Researcher: The target is outer membrane protein assembly factor BamC from Immundisolibacter cernigliae: MVPEDFARAWRSVGKALEAAEMKVDDRDRSRGLYFVDYKHRKPRGRIARTLMFWGDDESTQKERFLVLLQSAGEQTNVLVFDEKEKLVTAPVAEDILRKIQQNLD

The starting binder is a nanobody: QVQLQESGGGLVQAGGSLRLSCTASGRAFNIYIMGWFRQAPGKDREFVAAIELNGSRTDNAGSVKGRFTISRDNAKNTVYLQMNSLKPEDTAVYYCAATQSLRLRDPDSYDYWGQGTQVTVSS

Backbone model:
Amino acid sequence: MVPEDFARAWRSVGKALEAAEMKVDDRDRSRGLYFVDYKHRKPRGRIARTLMFWGDDESTQKERFLVLLQSAGEQTNVLVFDEKEKLVTAPVAEDILRKIQQNLD
Amino acid sequence: QVQLQESGGGLVQAGGSLRLSCTASGRAFNIYIMGWFRQAPGKDREFVAAIELNGSRTDNAGSVKGRFTISRDNAKNTVYLQMNSLKPEDTAVYYCAATQSLRLRDPDSYDYWGQGTQVTVSS
């Protein structure tokens, strides 16, 4: 939750995403969505390491997420959805939210 | 597990109004996007309206825009569909549904469905 109305939160979260070095590749203010590419480190499986011998570590762990801002009166909720537009309950969502929070002014 | 029950259907004259209700039981209502769909005899189920978790955003099908209003009361675990300026072509069974997907218009994205309530609009 961001303690600002939607208009202020939209600007603050946008700045926080840039400061957290998450690539914002699209946005839809009418839906309250930032589309972000997020690189996070996952251990490669044994087969995946073999198949990806020539790739760098970063290429295997880039995922697209949707960061939803939802007005809650004088406050704004922030939720994370995956590229299939489903709510994310995995730890990566908490990581994204923590990085946004850490970069809010 | 969410269980959904619609109410408020019935017979109404064209130009009239009707308010549908859908009450949820089970898990916390406030983590679901709620939608209304309808199915006329011989037709596919079609999207009517959807409302996000806290009611801050709604989406309406073009055919009902300006006439139907979706709302929700999370304290009562209830979603409403206010239907104004009803037309005979609005005649259908209306279904309440719940999802955690942003694909609001896709019936396949909805995990829980009510039994439906009949709305009949006579000329």
């Amino acid at each position: 939750m961001v303690p600002e109305d939607f208009a202020r939160a939209w600007r603050s979260v946008g700045k926080a995403l840039e400061a957290a070095e998450m690539k914002v590749d699209d946005r839809d203010r009418s839906r309250g969505l930032y589309f972000v590419d997020y690189k996070h480190r996952k251990p490669r499986g044994r087969i995946a390491r073999t198949l990806m011998f020539w790739g760098d570590d970063e290429s295997t762990q880039k995922e697209r997420f949707l960061v939803l801002l939802q007005s809650a009166g004088e406050q704004t909720n922030v939720l994370v959805f995956d590229e299939k537009e489903k709510l994310v309950t995995a730890p990566v969502a908490e990581d994204i939210l923590r990085k946004i929070q850490q970069n809010l002014d | 597990q969410v269980q959904l029950q619609e109410s408020g259907g019935g017979l109404v004259q064209a130009g009239g109004s009707l308010r549908l209700s859908c009450t949820a039981s089970g898990r916390a209502f406030n983590i679901y996007i709620m939608g209304w769909f309808r199915q006329a005899p011989g037709k596919d189920r079609e999207f009517v309206a959807a409302i996000e978790l806290n009611g801050s955003r709604t989406d309406n099908a073009g055919s009902v825009k300006g006439r139907f209003t979706i709302s929700r009361d999370n304290a009562k675990n209830t979603v409403y569909l206010q239907m104004n300026s009803l037309k005979p072509e609005d005649t259908a069974v209306y279904y309440c549904a719940a999802t955690q997907s942003l694909r609001l218009r896709d019936p396949d994205s909805y995990d829980y469905w009510g039994q439906g309530t009949q709305v009949t609009v006579s000329s």

Where do they meet, numbering each chain sequentially?

Modeller: The binder's CDR2 lies against BamC's Ser30, Arg31 and strand residues 69 to 71. CDR3 reaches BamC's Leu33, Phe81 and the loop around Glu85 and Leu87. All structures and binding effects here are computed predictions, not experimental findings.

Researcher: The first candidate is p.Gln100Gly + p.Leu102Gln. In CDR3, Gln100 rests on BamC's Leu87, and Leu102 on its Leu33, Phe81 and Glu85; each also makes a backbone hydrogen bond. Is affinity gained or lost?

Modeller: It is predicted to drop sharply, with no reliable binding mode. Glycine may loosen the loop, and polar glutamine may suit the hydrophobic patch poorly.

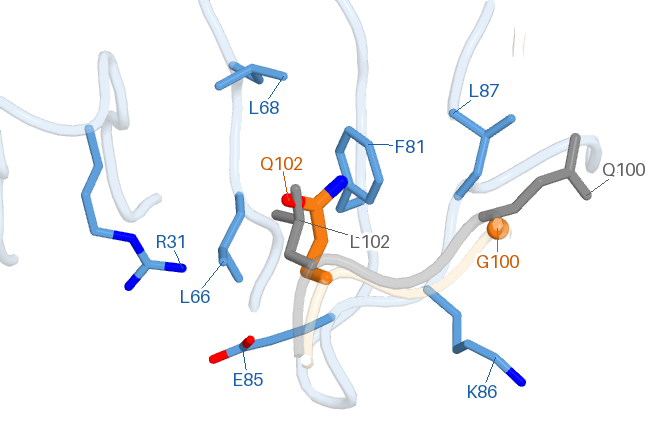
p.Gln100Gly + p.Leu102Gln overlaid on the earlier pose near BamC's Phe81 and Leu87, with old side chains gray, new ones orange and target residues blue. Each close-up shows one of several predicted models, with close polar atoms joined by dashes; the text goes by what most predictions agree on, which may be fewer bonds.

Researcher: Rate p.Leu53Thr + p.Leu102Met as positive, negative or null. Leu53, in CDR2, grazes BamC's Gln70 and Leu79; Leu102 covers that patch.

Modeller: Strongly negative, by prediction, with no convincing placement. Methionine is hydrophobic, so shape may matter at 102, though threonine could be responsible.

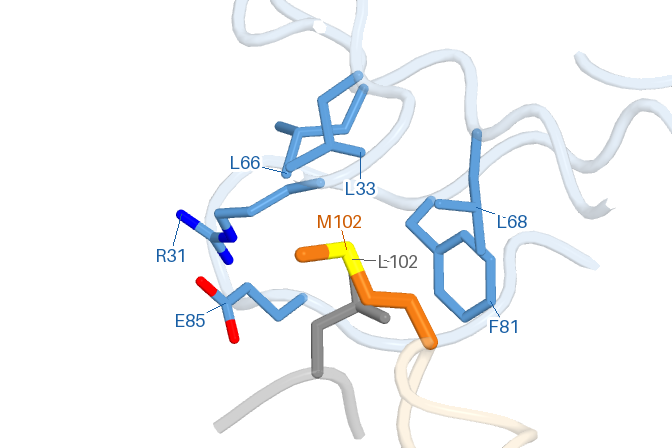
p.Leu102Met beside BamC's Leu33, Phe81 and Glu85.

Researcher: How would p.Asn54Ser change the interaction? This CDR2 asparagine leans on BamC's Gln70 and hydrogen-bonds to its Ser71 backbone.

Modeller: It is expected to weaken it, leaving the pose uncertain. Shorter serine may give up packing that this design needs.

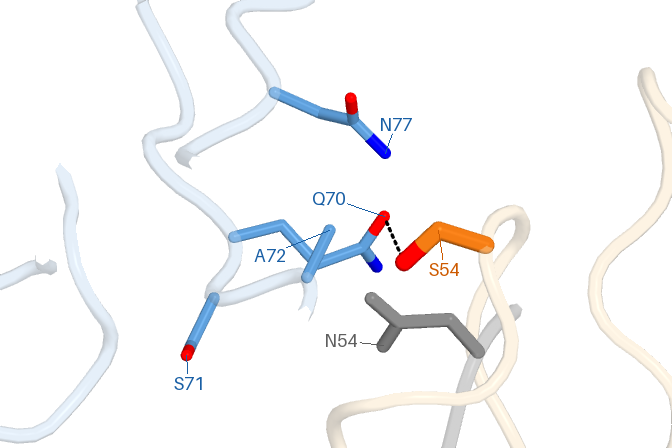
p.Asn54Ser beside BamC's Gln70 and Ser71.

Researcher: Arg57, in CDR2, touches BamC's Arg31 and hydrogen-bonds to its Ser30 and Leu69 backbone; Gln100 sits on its Leu87. With p.Arg57Tyr + p.Gln100Tyr, do we lose affinity?

Modeller: Yes, predicted affinity falls, and no dependable pose emerges. Tyrosine probably cannot reproduce arginine's backbone bonds, but either ring could be the problem.

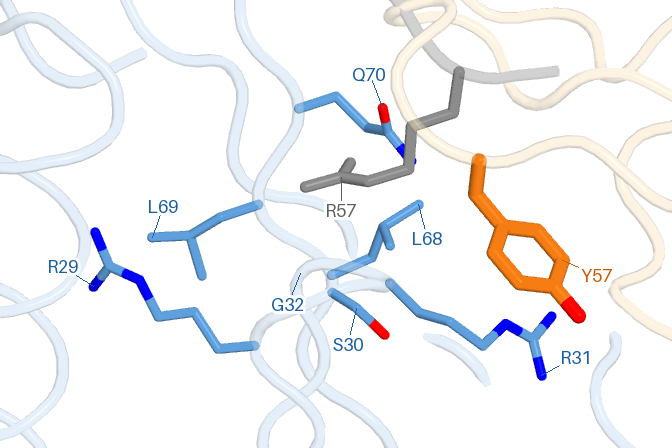
p.Arg57Tyr beside BamC's Ser30, Arg31 and Leu69.

Researcher: Leu53 only brushes BamC's Gln70 and Leu79, and CDR3's Ser109 has no lasting contact. Does p.Leu53Gln + p.Ser109Glu retain, exceed or fall short of the starting design's binding?

Modeller: It exceeds it in the prediction and becomes the best design so far. Gln53 hydrogen-bonds to BamC's Gln70, as the binder's Glu52 now does, and Glu109 forms a salt bridge with BamC's Lys86. Both substitutions find polar partners, so either could explain the gain.

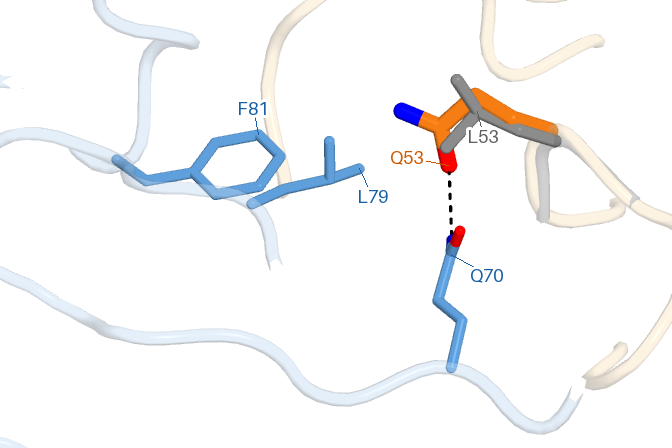
p.Leu53Gln beside BamC's Gln70, Leu79 and Phe81.

Researcher: Does p.Glu52Gln + p.Arg103Leu gain or lose affinity against that design? Glu52 has that Gln70 bond, and CDR3's Arg103 lies against BamC's Glu85.

Modeller: It loses heavily in the model, with no settled pose. Both charges disappear, and leucine is plausibly a poor neighbour for acidic Glu85, but the effects cannot be separated.

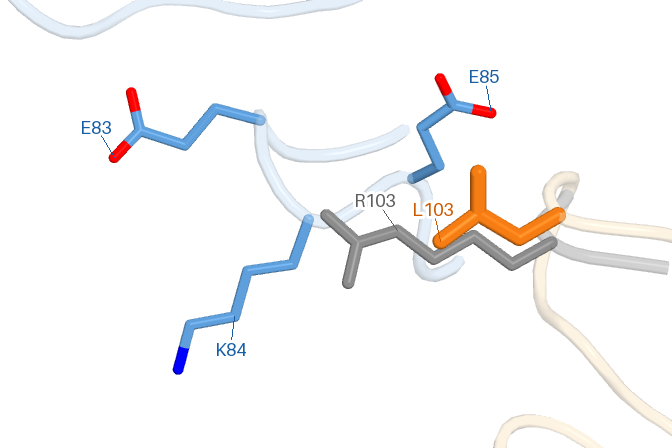
p.Arg103Leu beside BamC's Lys84 and Glu85.

Researcher: Rate p.Glu109Arg, at the residue paired with BamC's Lys86.

Modeller: Very negative, most likely; the predicted complex becomes unreliable. Reversing the charge presumably turns attraction into repulsion.

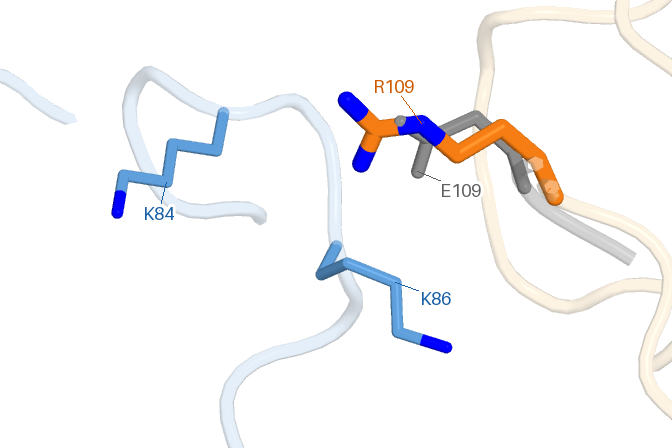
p.Glu109Arg beside BamC's Lys84 and Lys86.

Researcher: What would p.Gln100Met + p.Leu102Ile do? Gln100 contacts BamC's Leu87, and Leu102 its Leu33, Phe81 and Glu85.

Modeller: It would greatly weaken predicted binding, with no clear docking. Both replacements are hydrophobic, suggesting that greasiness alone is insufficient here.

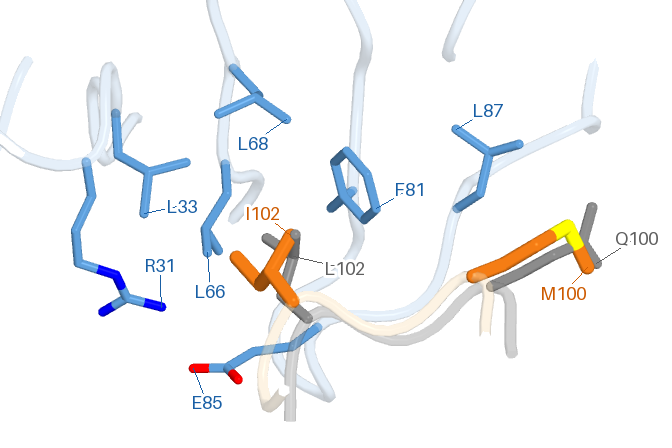
p.Gln100Met + p.Leu102Ile beside BamC's Leu33, Phe81 and Leu87.

Researcher: Arg57 now bonds to BamC's Arg31 and Leu69 backbone, while Leu102 occupies its patch. Does p.Arg57Phe + p.Leu102Tyr cost affinity?

Modeller: Yes, modelled affinity falls steeply, without a trustworthy pose. Phenylalanine's side chain cannot donate those hydrogen bonds, and tyrosine may crowd the patch.

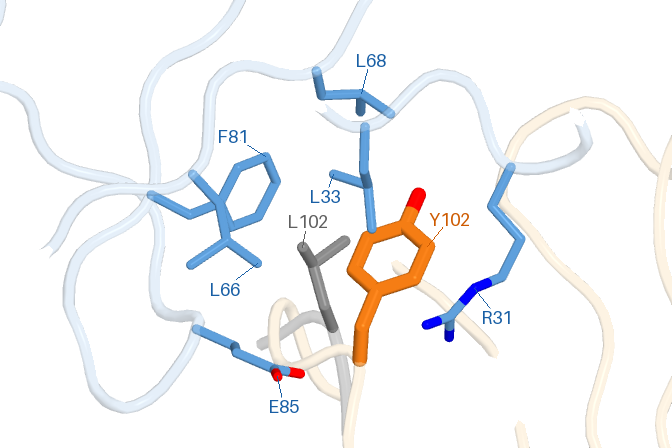
p.Leu102Tyr beside BamC's Leu33, Phe81 and Glu85.

Researcher: CDR3's Ser101 nestles against BamC's Lys86. How does p.Ser101Lys compare with the best design so far?

Modeller: Its predicted binding falls far short, and its placement is unresolved. A long, positive side chain probably crowds or repels Lys86.

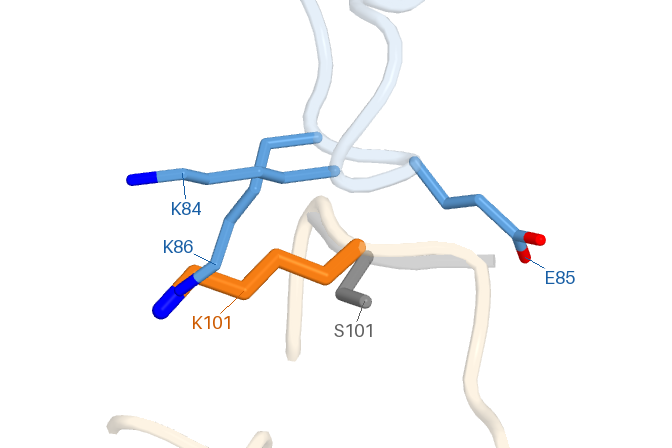
p.Ser101Lys overlaid on the earlier pose near BamC's Glu85 and Lys86.

Researcher: Does p.Arg103Trp gain or lose affinity? Arg103 still rests on BamC's Glu85.

Modeller: A large loss is predicted, with no firm binding mode. Like leucine, tryptophan is uncharged, which suggests Glu85 favors a positive partner.

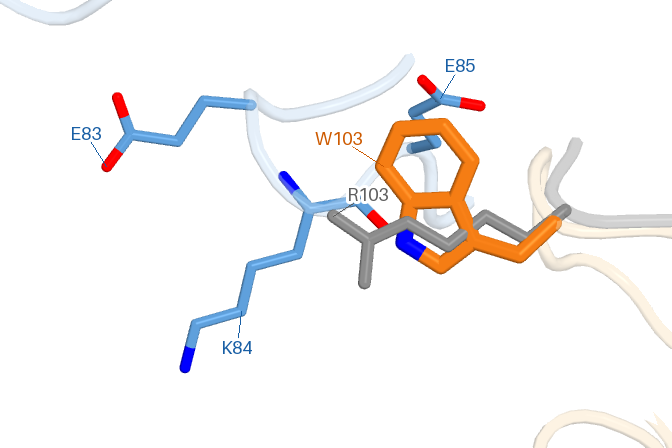
p.Arg103Trp overlaid on the earlier pose near BamC's Lys84 and Glu85.

Researcher: Rate p.Asn54Ser on the design carrying Gln53 and Glu109. Asn54 still contacts BamC's Gln70 and Ser71 backbone.

Modeller: Positive, the model says, so it is carried forward. Ser54 keeps the Ser71 bond, and the binder's Ser56 now touches Ser71 and bonds to its backbone too. The same substitution hurt earlier; perhaps Gln53 and Glu109 steady the complex enough for a smaller residue to let CDR2 settle.

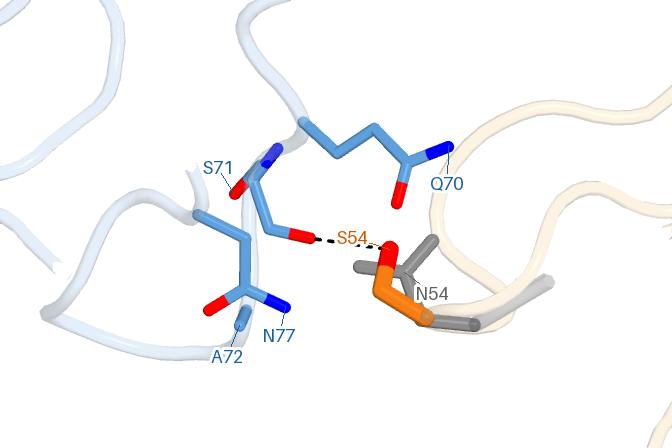
p.Asn54Ser beside BamC's Gln70, Ser71 and Ala72.

Researcher: How would p.Glu52Asn + p.Arg57Tyr affect the interaction? Glu52 bonds to BamC's Gln70; Arg57 touches its Arg31 and bonds to its Ser30 backbone.

Modeller: Binding is expected to weaken greatly, with no credible pose. An aromatic at 57 again accompanies a loss, though never alone, and asparagine may be too short for Gln70.

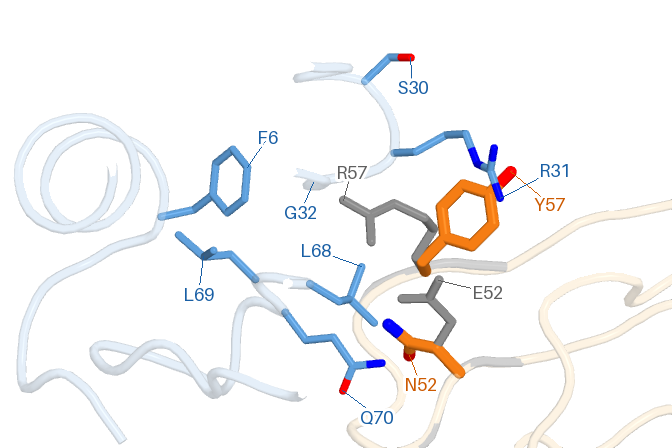
p.Glu52Asn + p.Arg57Tyr overlaid on the earlier pose near BamC's Ser30, Arg31 and Gln70.

Researcher: With p.Ile31Leu + p.Glu52Met, do we lose affinity? Ile31, in CDR1, skims BamC's Leu87, and Glu52 has its Gln70 bond.

Modeller: No, predicted affinity rises, making this the best design so far. Leu31 lightly touches BamC's Leu79 and Leu87; Met52 trades the bond for glancing contact with its Leu68 and Gln70. Elsewhere, Gln53 meets BamC's Leu79, Ser54 bonds to Gln70 and Arg103 forms a salt bridge with Glu85, while Ser56 loses its hydrogen bond. The gain may come from this resettling, and neither substitution can be credited alone.

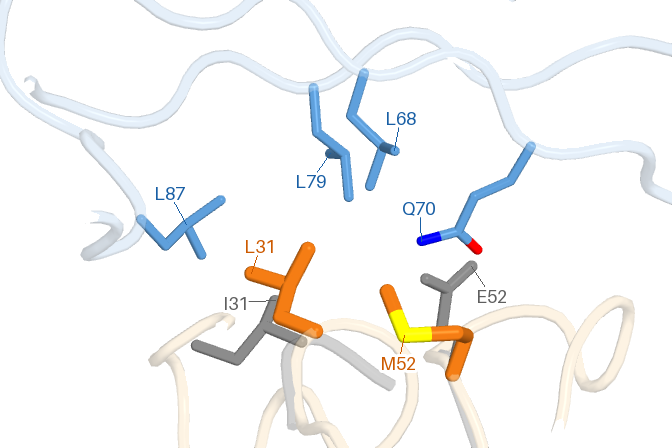
p.Ile31Leu + p.Glu52Met beside BamC's Leu68, Gln70, Leu79 and Leu87.

Researcher: Leu31 has those light contacts, and Leu102 still meets BamC's Leu33, Phe81 and Glu85. Does p.Leu31Ile + p.Leu102Phe retain, exceed or fall short of that binding?

Modeller: It falls far short in the model, with no assured placement. Earlier designs tolerated Ile31, so the bulky ring is the likelier cause.

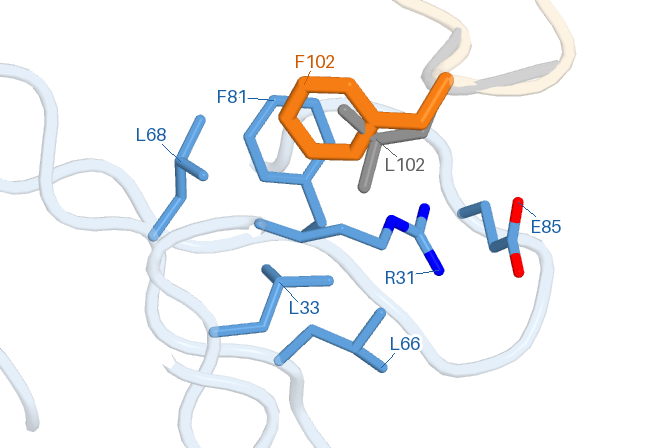
p.Leu102Phe overlaid on the earlier pose near BamC's Leu33, Phe81 and Glu85.

Researcher: Does p.Leu102Ile alone, against those same three target residues, gain or lose affinity?

Modeller: It loses a great deal of predicted affinity. Ile102 keeps the contacts with BamC's Phe81 and Glu85, backbone bond included, but misses Leu33. Leucine branches farther from the backbone, which apparently fits this patch better.

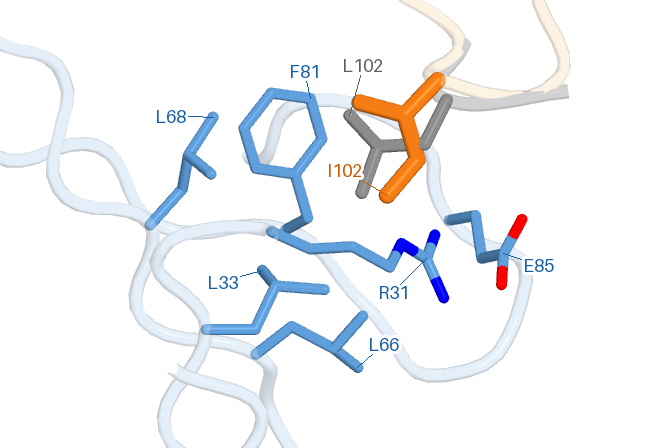
p.Leu102Ile beside BamC's Leu33, Phe81 and Glu85.

Researcher: Rate p.Gln53His + p.Ser54Glu. Both current residues touch and hydrogen-bond to BamC's Gln70; Gln53 also meets its Leu79, and Ser54 bonds to its Ser71 backbone.

Modeller: Null, most likely, in the prediction, so it is not adopted. His53 reproduces glutamine's contacts. Glu54 keeps only its backbone bond to Gln70 but packs against BamC's Gln70, Ala72 and Asn77, while the binder's Ser56 regains its Ser71 bond. These exchanges seem to balance.

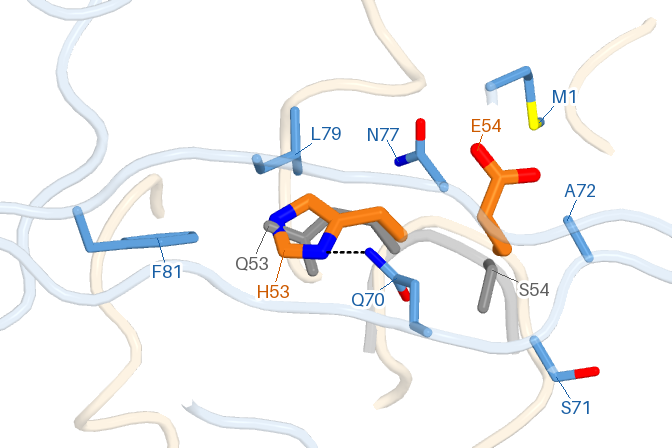
p.Gln53His + p.Ser54Glu beside BamC's Gln70, Ala72, Asn77 and Leu79.

Researcher: How would p.Asp111Val change the interaction? This CDR3 aspartate has no persistent target contact.

Modeller: It likely wouldn't change predicted binding, and it is not kept. The binder's Ser54 picks up contact with BamC's Ala72, but Val111 stays clear of the target, which probably explains the tolerance.

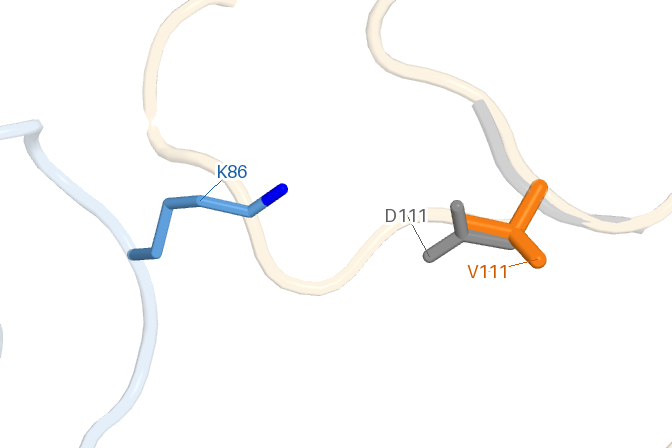
p.Asp111Val with BamC's Lys86.

Researcher: Which design is best overall?

Modeller: The one carrying p.Ile31Leu + p.Glu52Met + p.Leu53Gln + p.Asn54Ser + p.Ser109Glu, with a confidently modelled interface and far better predicted binding than the start. Its sequence is: QVQLQESGGGLVQAGGSLRLSCTASGRAFNLYIMGWFRQAPGKDREFVAAIMQSGSRTDNAGSVKGRFTISRDNAKNTVYLQMNSLKPEDTAVYYCAATQSLRLRDPDEYDYWGQGTQVTVSS

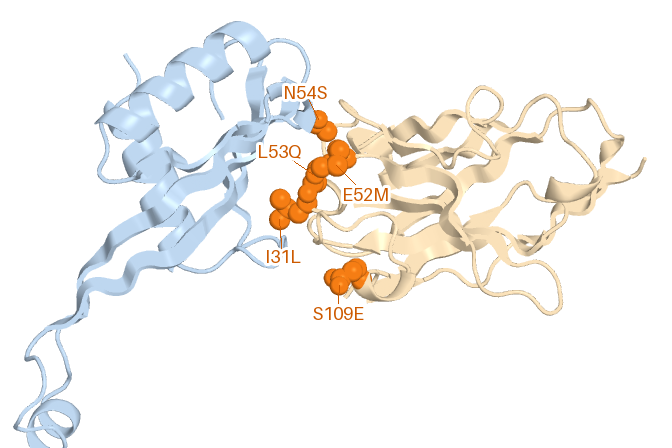
The final complex, with BamC pale blue, the nanobody pale orange and the substituted side chains as orange spheres.

Researcher: What does this target want from a binder?

Modeller: In CDR3, the predictions favor leucine specifically at 102, against BamC's Leu33 and Phe81, with Leu102 and Gln100 making backbone bonds to the target loop. They favor a small residue at 101 and complementary charges: Arg103 for BamC's Glu85, and Glu109 for its Lys86.

In CDR2, they favor hydrogen-bonding side chains around BamC's Gln70 and Ser71: Gln53 with Ser54, or about equally His53 with Glu54, although serine's benefit depends on its surroundings. Arg57 supplies a bond to BamC's Ser30 backbone. Leu31 and Met52 are favored as a pair, and position 111 accepts valine.

They disfavor positive charge at 101 or 109, hydrophobic replacements at 103 and even isoleucine at 102. Aromatics at 57 and replacements at 100 also look risky, though those appear only alongside other substitutions.